# Lactoylglutathione lyase: a minibinder talk, one mutation at a time

The target was lactoylglutathione lyase from Rhodobacterales, possibly a single domain of it.

Target sequence: MTAHTTAPAQPQMIFVNLPSTDIARARAFYAGLGFPFDERFCNSDSLMVGVSDTIHLMILDREKFASFSPCPVAPGGTVGALVCLSQPSAASVDAFVTRALVHGGRDNNKTQEAGDFMYGRSVCDPDGNVLEIMWMDVDRALKAWGMAA

Starting binder sequence: SEEEREREIIRRIREFMREAQRVDVRDREAKRRYARKLRRFLRETFSEGTEISPEVREELALLFYLLWRQFGDLEELERMAE

Co-folded model of the target and the binder:
Amino acid sequence: MTAHTTAPAQPQMIFVNLPSTDIARARAFYAGLGFPFDERFCNSDSLMVGVSDTIHLMILDREKFASFSPCPVAPGGTVGALVCLSQPSAASVDAFVTRALVHGGRDNNKTQEAGDFMYGRSVCDPDGNVLEIMWMDVDRALKAWGMAA
Amino acid sequence: SEEEREREIIRRIREFMREAQRVDVRDREAKRRYARKLRRFLRETFSEGTEISPEVREELALLFYLLWRQFGDLEELERMAE
Repeated sequence: MTAHTTAPAQPQMIFVNLPSTDIARARAFYAGLGFPFDERFCNSDSLMVGVSDTIHLMILDREKFASFSPCPVAPGGTVGALVCLSQPSAASVDAFVTRALVHGGRDNNKTQEAGDFMYGRSVCDPDGNVLEIMWMDVDRALKAWGMAA
Repeated sequence: SEEEREREIIRRIREFMREAQRVDVRDREAKRRYARKLRRFLRETFSEGTEISPEVREELALLFYLLWRQFGDLEELERMAE
């Protein structure tokens, strides 16, 4: 028996599950930020939020979320994970925060800056899930760190 | 070969990622030594105008992300390298 098989190329995927007490409110938030949904997996107790072709957020009603957990679900006001999403520019990081605030999120007032090559901020969705948003430009980082001319 | 040089560069970047995780972030001198070593490597390895392959670019992005998670303040770390 061989230790591996040649399978069709399928990219590895990640599904990050986050709890919510109000799916309609969560939907309004993520739609307002411009995220697409896979409607096949959206219903009264769940949302499938597309971040990229291979990266998804699954927003689950708190009871449904708990039903998959071997441990108690973290109480409100506590955090178990920081989800960090990249952005194409520093301007889009600020735009993301502005949209988040308009659609019921909260600015966590945490800013990460490094010269002209990295910029990041942090928001919460309406359920208190933390979304970090950052931009990094490798070419600018190399120049800042003294890349030879 | 170019492929061999690229693999060596990636190996070195991964070494810097591993070394970062062993630095005691409360020890300013250890942070400075790490930052200066990293700056020397980057300066010796990359030149303005040189194209960087997608593979090396990905590893650099991961390195800088890891530095952010390990040290928190990338601007401070960069200043320490001066």

Every structure and every verdict on binding here was computed from a modelled interface, and none of it was measured.

## Helix 3 and the loop before it

We began in the binder's helix 3, with phenylalanine 64 to tyrosine. In the starting design, Phe64 packed against the target's Met136, Ala141 and Trp145, a thoroughly greasy neighborhood. For this mutation, the model expected binding to fall. It could not settle Tyr64 into a dependable position, so there were no new contacts to read. My inference is that the added hydroxyl, a polar group, was poorly suited to nonpolar surroundings. The starting design remained the running best.

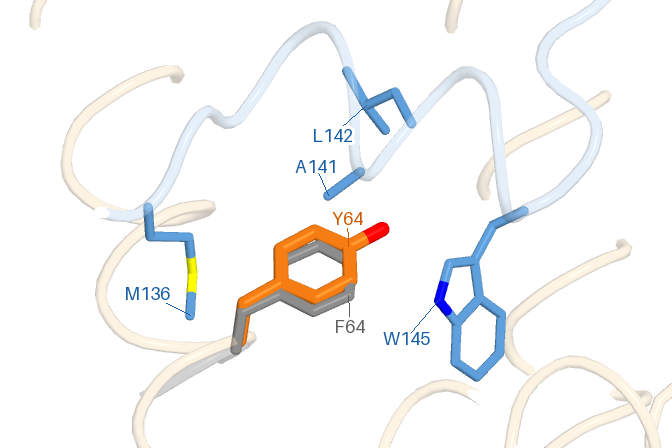
Phenylalanine 64 to tyrosine, with the old side chain in gray, the new one in orange and target residues Met136, Ala141, Leu142 and Trp145 in blue. Throughout, dashed lines are the polar contacts of just the one model drawn; a bond that most other predictions lack is treated as absent in the text.

The next round moved to the loop between helices 2 and 3: phenylalanine 46 to tyrosine. Phe46 packed on the target's Leu142 and Met147, and its backbone hydrogen-bonded to the backbone of Ala148. What this variant did to predicted binding, relative to the running best, was essentially nothing. Tyr46 still covered Leu142 and Met147, though the backbone hydrogen bond was gone, and the binder's Trp68 picked up a contact with Met134. Keeping an aromatic ring probably kept most of what mattered. The mutation was not carried forward.

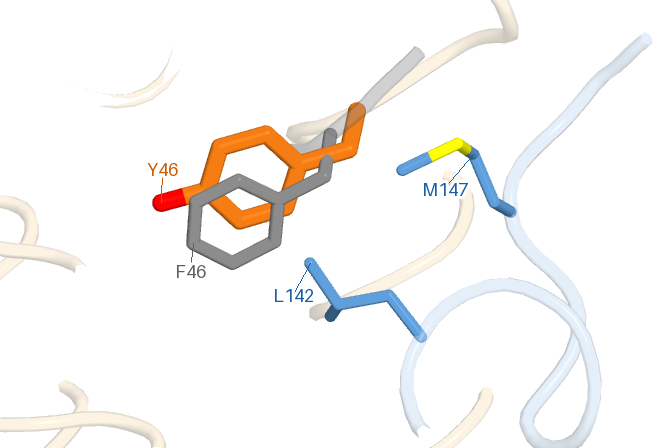
Phenylalanine 46 to tyrosine, beside target residues Leu142 and Met147.

Back in helix 3, we took alanine 61 to tyrosine. Ala61 only grazed the target's Met136 and Val138. I'd call this one a predicted winner for binding the target. Tyr61 packed on Met134, Met136 and Val138, and the neighboring Tyr65 of the binder now reached Met134 too. The likely reason is size: a large aromatic side chain could cover nonpolar residues that alanine was too short to cover. Tyr61 went into the running best.

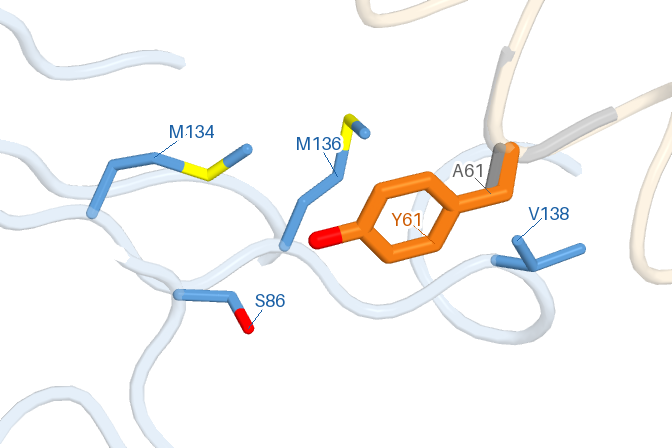
Alanine 61 to tyrosine, with target residues Ser86, Met134, Met136 and Val138.

## Helix 3 with helix 4, and the loop again

Now a double round: tyrosine 61 back to alanine, together with glutamate 78 to isoleucine in helix 4. Tyr61 had the contacts just described, and Glu78 packed on the target's Ala144 and Trp145. The effect of the pair on predicted binding, judged against the running best, was neutral. Ala61 merely brushed Val138, while Ile78 kept both of its partners and added Phe117. The binder's Glu75 also gained packing on Gly115 and a side-chain hydrogen bond to that residue's backbone. Perhaps a gain in helix 4 offset a loss in helix 3, but the pair alone couldn't tell us. Tyr61 and Glu78 both stayed.

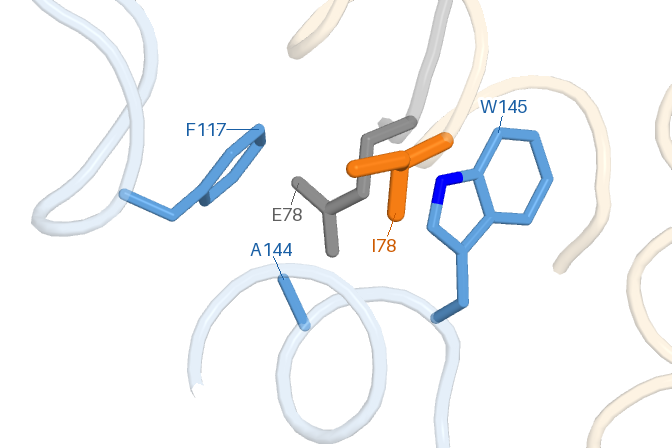
Glutamate 78 to isoleucine, with target residues Phe117, Ala144 and Trp145.

In the loop, serine 47 to threonine came next. Ser47 packed on the target's Ala148. Carrying this mutation, the binder was probably no different from the running best. Thr47 made only slight contact with Met147, Ala148 and Ala149. Both side chains are small and carry a hydroxyl, which may be why the swap mattered so little. Serine was kept.

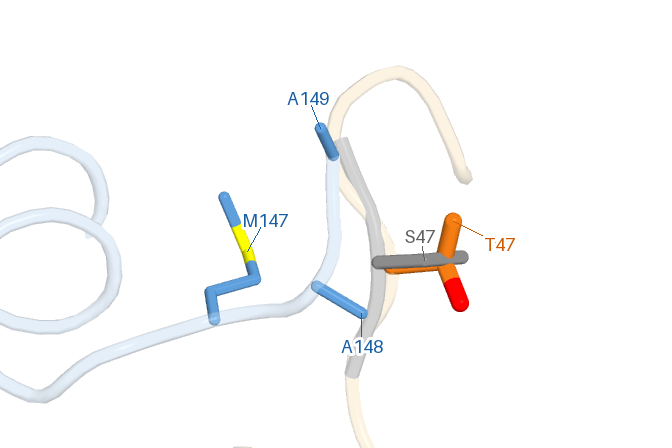
Serine 47 to threonine, near target residues Met147, Ala148 and Ala149.

## Helices 2, 3 and 4 around Trp145

The following round paired two mutations in helix 2: alanine 35 to methionine and arginine 43 to lysine. Ala35 packed on the target's Trp145, and the Arg43 side chain hydrogen-bonded to the backbone of Gly146. For the pair, the model expected binding to fall. Met35 still touched Trp145. Lys43 packed on Gly146 and bonded to it backbone to backbone, so arginine's side-chain hydrogen bond was lost. Elsewhere, Glu48 let go of Ala149 and Leu74 let go of Phe117. Losing that arginine bond may have hurt, but the two mutations were never separated. Neither was kept.

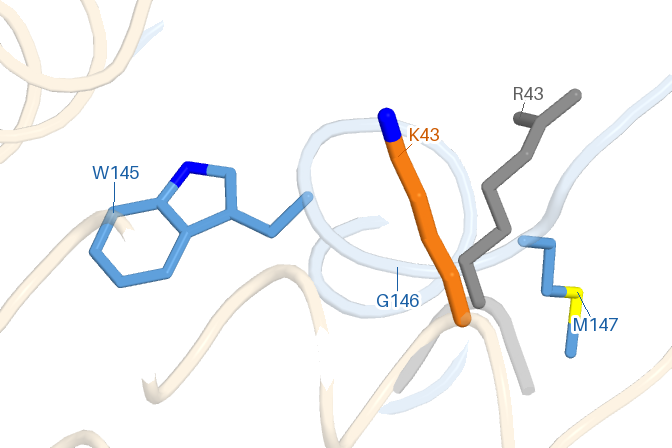
Arginine 43 to lysine, with target residues Trp145, Gly146 and Met147.

We then returned to position 64 with phenylalanine 64 to leucine. Phe64 was still packed on the target's Met136, Ala141 and Trp145. What this variant did to predicted binding, relative to the running best, was essentially nothing. Leu64 gave up Trp145, took on Val138, and held Met136 and Ala141. The binder's Glu48 lost its salt bridge with Lys143, and Phe46 lost its backbone bond to Ala148, with no predicted penalty overall. One nonpolar side chain seems to have stood in for another. Phenylalanine stayed for the moment.

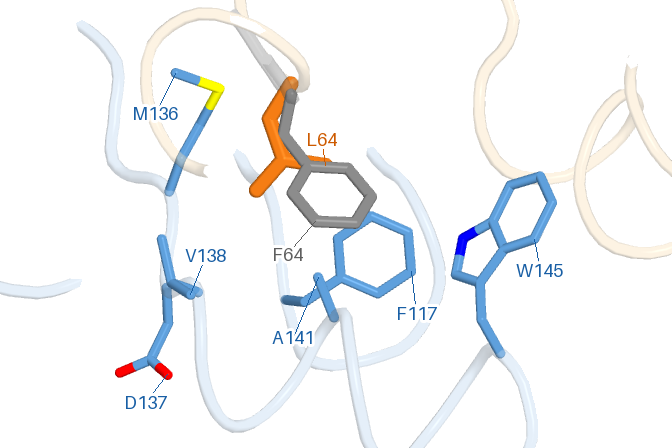
Phenylalanine 64 to leucine, with target residues Phe117, Met136, Asp137, Val138, Ala141 and Trp145.

Another helix 3 pair followed: tyrosine 61 to isoleucine and phenylalanine 64 to tryptophan. Tyr61 covered the target's Met134, Met136 and Val138; Phe64 covered Met136, Ala141 and Trp145. I'd call the pair a predicted loser for binding the target. Ile61 kept only Val138. Trp64 kept all of phenylalanine's partners and added Leu142, so its contacts don't explain the drop. The smaller isoleucine's lost reach is a plausible contributor, though the pair can't confirm it. The running best was unchanged.

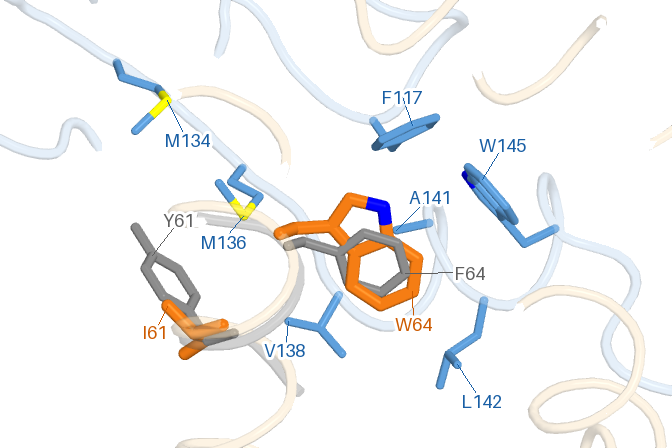
Tyrosine 61 to isoleucine and phenylalanine 64 to tryptophan, with target residues Phe117, Met134, Met136, Val138, Ala141, Leu142 and Trp145.

Alanine 35 came up again, this time to glutamate. The alanine sat against the target's Trp145. The effect on predicted binding, judged against the running best, was a reduction. Glu35 only skimmed Trp145, and the binder's Glu78 lost its packing there, while Tyr61 and Tyr65 both lost Met134. Arg39 did gain a side-chain hydrogen bond to the backbone of Trp145, evidently not enough to compensate. A charged side chain was probably a poor exchange for a small nonpolar one beside that large aromatic ring. Alanine remained.

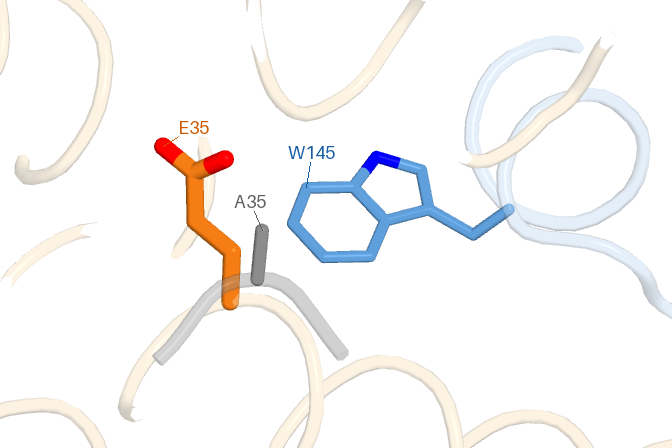
Alanine 35 to glutamate, facing target residue Trp145.

Next, tyrosine 61 to asparagine was combined with leucine 77 to glutamine in helix 4. Tyr61 packed on the target's Met134, Met136 and Val138, and Leu77 packed on Trp145. Carrying both, the binder was probably weaker than the running best. Asn61 held on to Val138 alone, Gln77 made no lasting contact with the target, and Glu78 also came off Trp145. Both mutations put a polar side chain where nonpolar contact had been, which may be the common cause, but their shares can't be divided. Neither was carried forward.

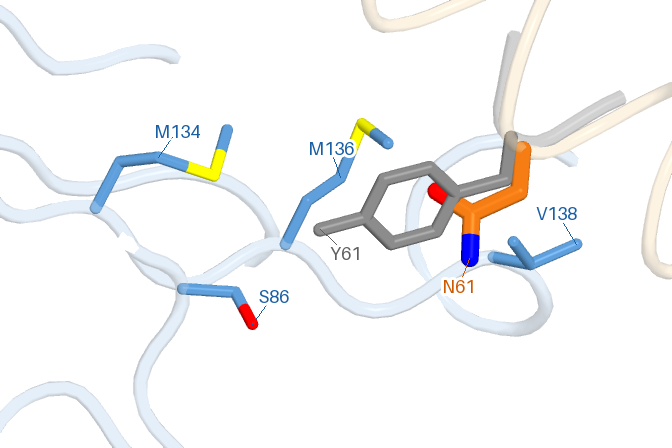
Tyrosine 61 to asparagine, with target residues Ser86, Met134, Met136 and Val138.

Then phenylalanine 64 to tyrosine was tried again, now with Tyr61 beside it in the running best. Phe64 had the same target partners as before: Met136, Ala141 and Trp145. For this mutation, the model expected binding to fall. This time Tyr64 had a readable position and touched all three, while Ala35 lost its contact with Trp145. With the packing at 64 so well preserved, the polar hydroxyl in a greasy setting remains my best guess. Phenylalanine stayed.

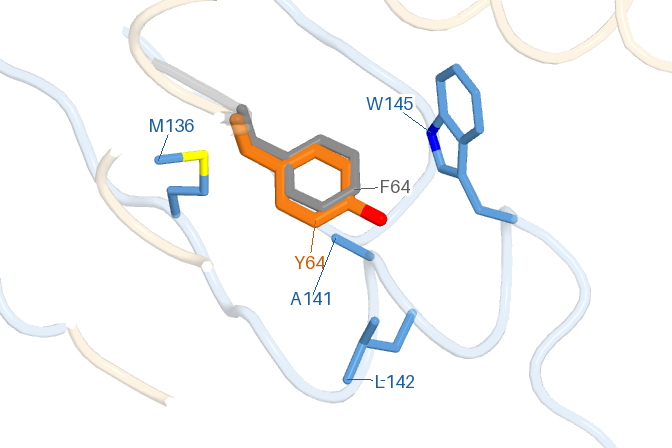
Phenylalanine 64 to tyrosine in the presence of Tyr61, with target residues Met136, Ala141, Leu142 and Trp145.

## Helix 2, helix 4 and the connecting loop

This round joined leucine 42 to isoleucine in helix 2 with glutamate 78 to isoleucine in helix 4. Leu42 packed on the target's Leu142 and Trp145; Glu78 packed on Ala144 and Trp145. What the pair did to predicted binding, relative to the running best, was improve it. Ile42 added Met147 to its partners, and Ile78 added Phe117. Glu75 gained its side-chain hydrogen bond to the backbone of Gly115, while Tyr61 and Tyr65 lost Met134. More nonpolar contact is a reasonable explanation, although the credit can't be split. Both isoleucines joined the running best.

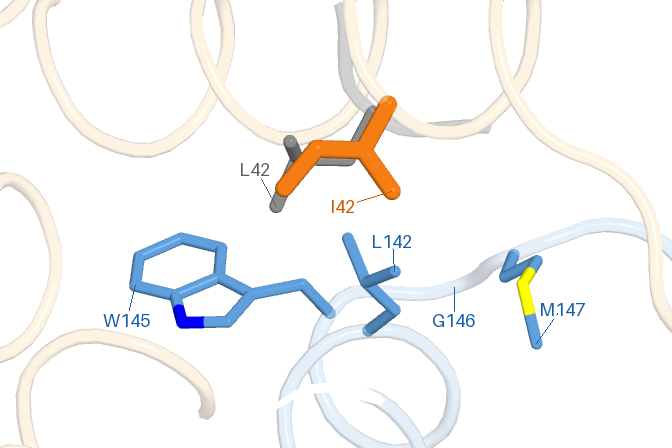
Leucine 42 to isoleucine, with target residues Leu142, Trp145, Gly146 and Met147.

In the loop, we tried phenylalanine 46 to serine. Phe46 covered the target's Leu142 and Met147 and held its backbone bond to Ala148. I'd call this a predicted loser for binding the target. Ser46 kept Met147 and made a side-chain hydrogen bond to the backbone of Ala148, but lost Leu142. Nearby, Glu48 lost both its salt bridge with Lys143 and its backbone bond to Ala148. Serine was probably too small and too polar to replace the ring. Phenylalanine was retained.

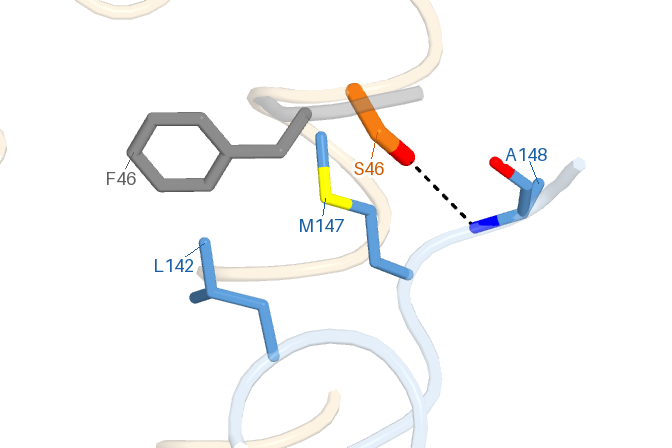
Phenylalanine 46 to serine, with target residues Leu142, Met147 and Ala148.

## From helix 1 across to helix 4

A triple round came next: methionine 17 to arginine in helix 1, with phenylalanine 64 to leucine and leucine 66 to valine in helix 3. Met17 and Leu66 had no lasting contact with the target; Phe64 packed on Met136, Ala141, Leu142 and Trp145. The effect of the trio on predicted binding, judged against the running best, was an improvement. Leu64 touched Met136, Val138 and Ala141, giving up Leu142 and Trp145, while Arg17 and Val66 still touched nothing on the target. The contacts don't explain the gain, and no single mutation can claim it. All three were carried forward.

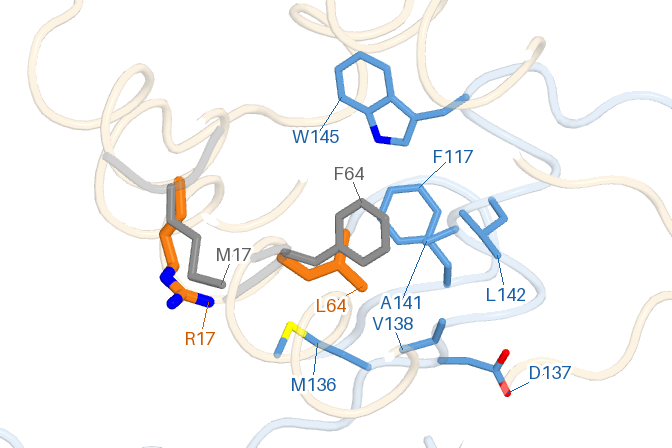
Methionine 17 to arginine and phenylalanine 64 to leucine, with target residues Phe117, Met136, Asp137, Val138, Ala141, Leu142 and Trp145.

Helix 4 then gave us leucine 77 to tyrosine. Leu77 packed on the target's Trp145. Carrying this mutation, the binder was probably weaker than the running best. Tyr77 found no lasting contact, and Ala35 and Arg39 both came away from Trp145. Leu64 and Leu67 moved onto that tryptophan, without rescuing the prediction. Tyrosine may simply have been too bulky for leucine's place. Leucine stayed.

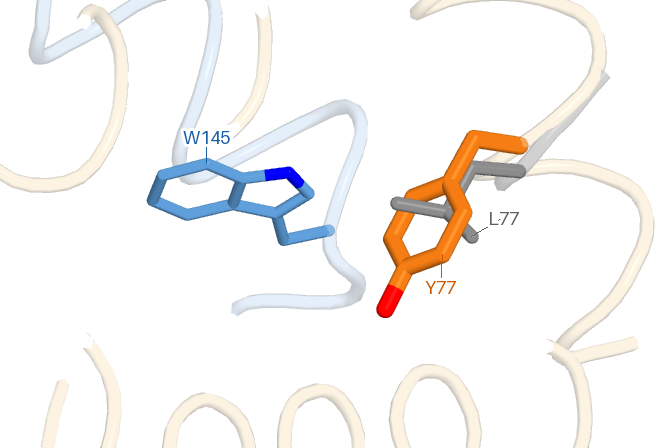
Leucine 77 to tyrosine, near target residue Trp145.

Alanine 35 to tyrosine was next, together with arginine 69 to glutamine in helix 3. Ala35 packed on the target's Trp145, and Arg69 formed a salt bridge with Glu132. For the pair, the model expected binding to fall, and by a large margin. Tyr35 packed on Trp145 and even hydrogen-bonded to it, but Gln69 hardly met Glu132. Glutamine has no charge to pair with glutamate, which may account for part of the drop; how much, we can't say. Both mutations were dropped.

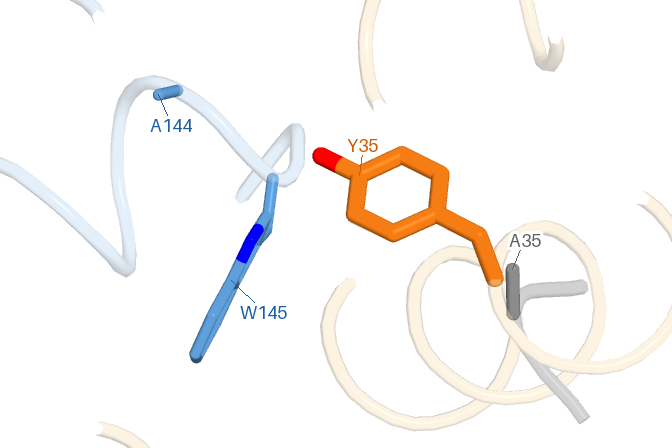
Alanine 35 to tyrosine, with target residues Ala144 and Trp145.

The last round paired isoleucine 42 to methionine with glutamate 75 to phenylalanine. Ile42 packed on the target's Leu142, Trp145 and Met147. Glu75 packed on Ala114 and Gly115 and hydrogen-bonded through its side chain to the backbone of Gly115. What the pair did to predicted binding, relative to the running best, was reduce it. Met42 lost Met147, and Phe75 kept its packing but not the hydrogen bond, which its hydrocarbon side chain could not make. Either change may have contributed. The running best stood.

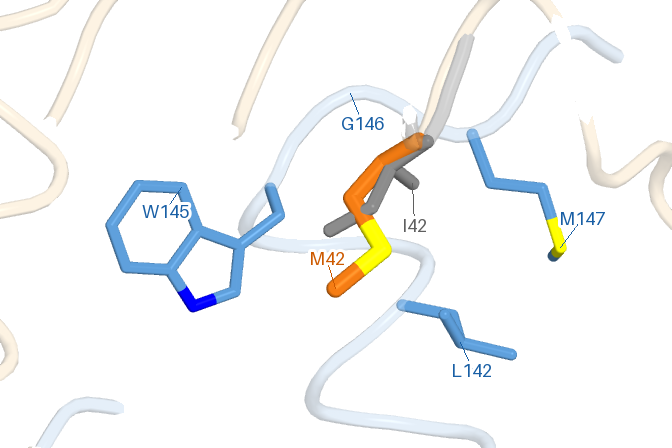
Isoleucine 42 to methionine, with target residues Leu142, Trp145, Gly146 and Met147.

So the overall best was the design from the triple round, carrying Arg17, Ile42, Tyr61, Leu64, Val66 and Ile78. It was predicted to bind far better than the start.

Final binder sequence: SEEEREREIIRRIREFRREAQRVDVRDREAKRRYARKLRRFIRETFSEGTEISPEVREELYLLLYVLWRQFGDLEELIRMAE

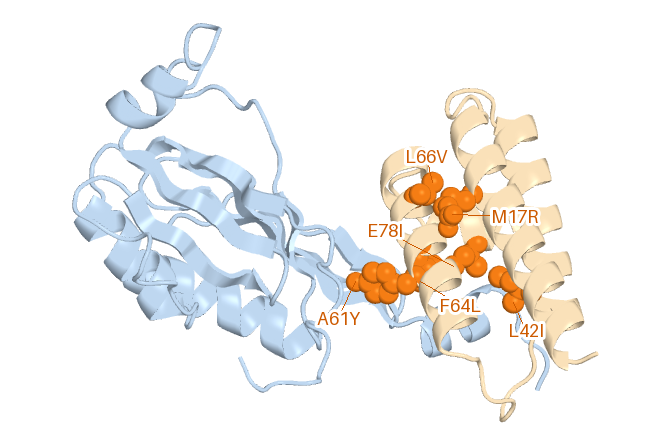
The whole final complex, target in pale blue and binder in pale orange, with side chains that differ from the start shown as orange spheres.

## What this target wants from a binder

The predictions favor a mostly nonpolar surface built around the target's Trp145. In the final model, Ala35, Leu38, Arg39, Ile42, Leu77 and Ile78 of the binder all touched it. Position 35 favored staying alanine: glutamate lost on its own, and methionine and tyrosine each appeared in losing pairs. Position 77 favored leucine, since tyrosine lost alone and glutamine lost in company. Isoleucine at 42 and 78 looked promising, but the two arrived together.

Along Met136 and Val138, the predictions favored a large aromatic at 61 and a purely nonpolar side chain at 64. Tyrosine at 64 lost twice; leucine held by itself and later belonged to a winning trio. In the loop, position 46 favored an aromatic ring over small, polar serine, while 47 tolerated a modest change.

Around that greasy center, polar partners deserve care. Arg69 faced Glu132, Arg57 faced Asp139, and the side chains of Arg43 and Glu75 reached the backbones of Gly146 and Gly115. Replacing Arg69, Arg43 or Glu75 came with losses, always alongside another mutation, so the case for each is suggestive. Arg57 was never tested.

Finally, contact lists have limits. Some variants lost a salt bridge or a backbone hydrogen bond at no predicted cost, and the trio's gain had no visible cause at the interface. What the predictions advise against is more specific: charge against Trp145, a hydroxyl at 64, and a small polar residue at 46.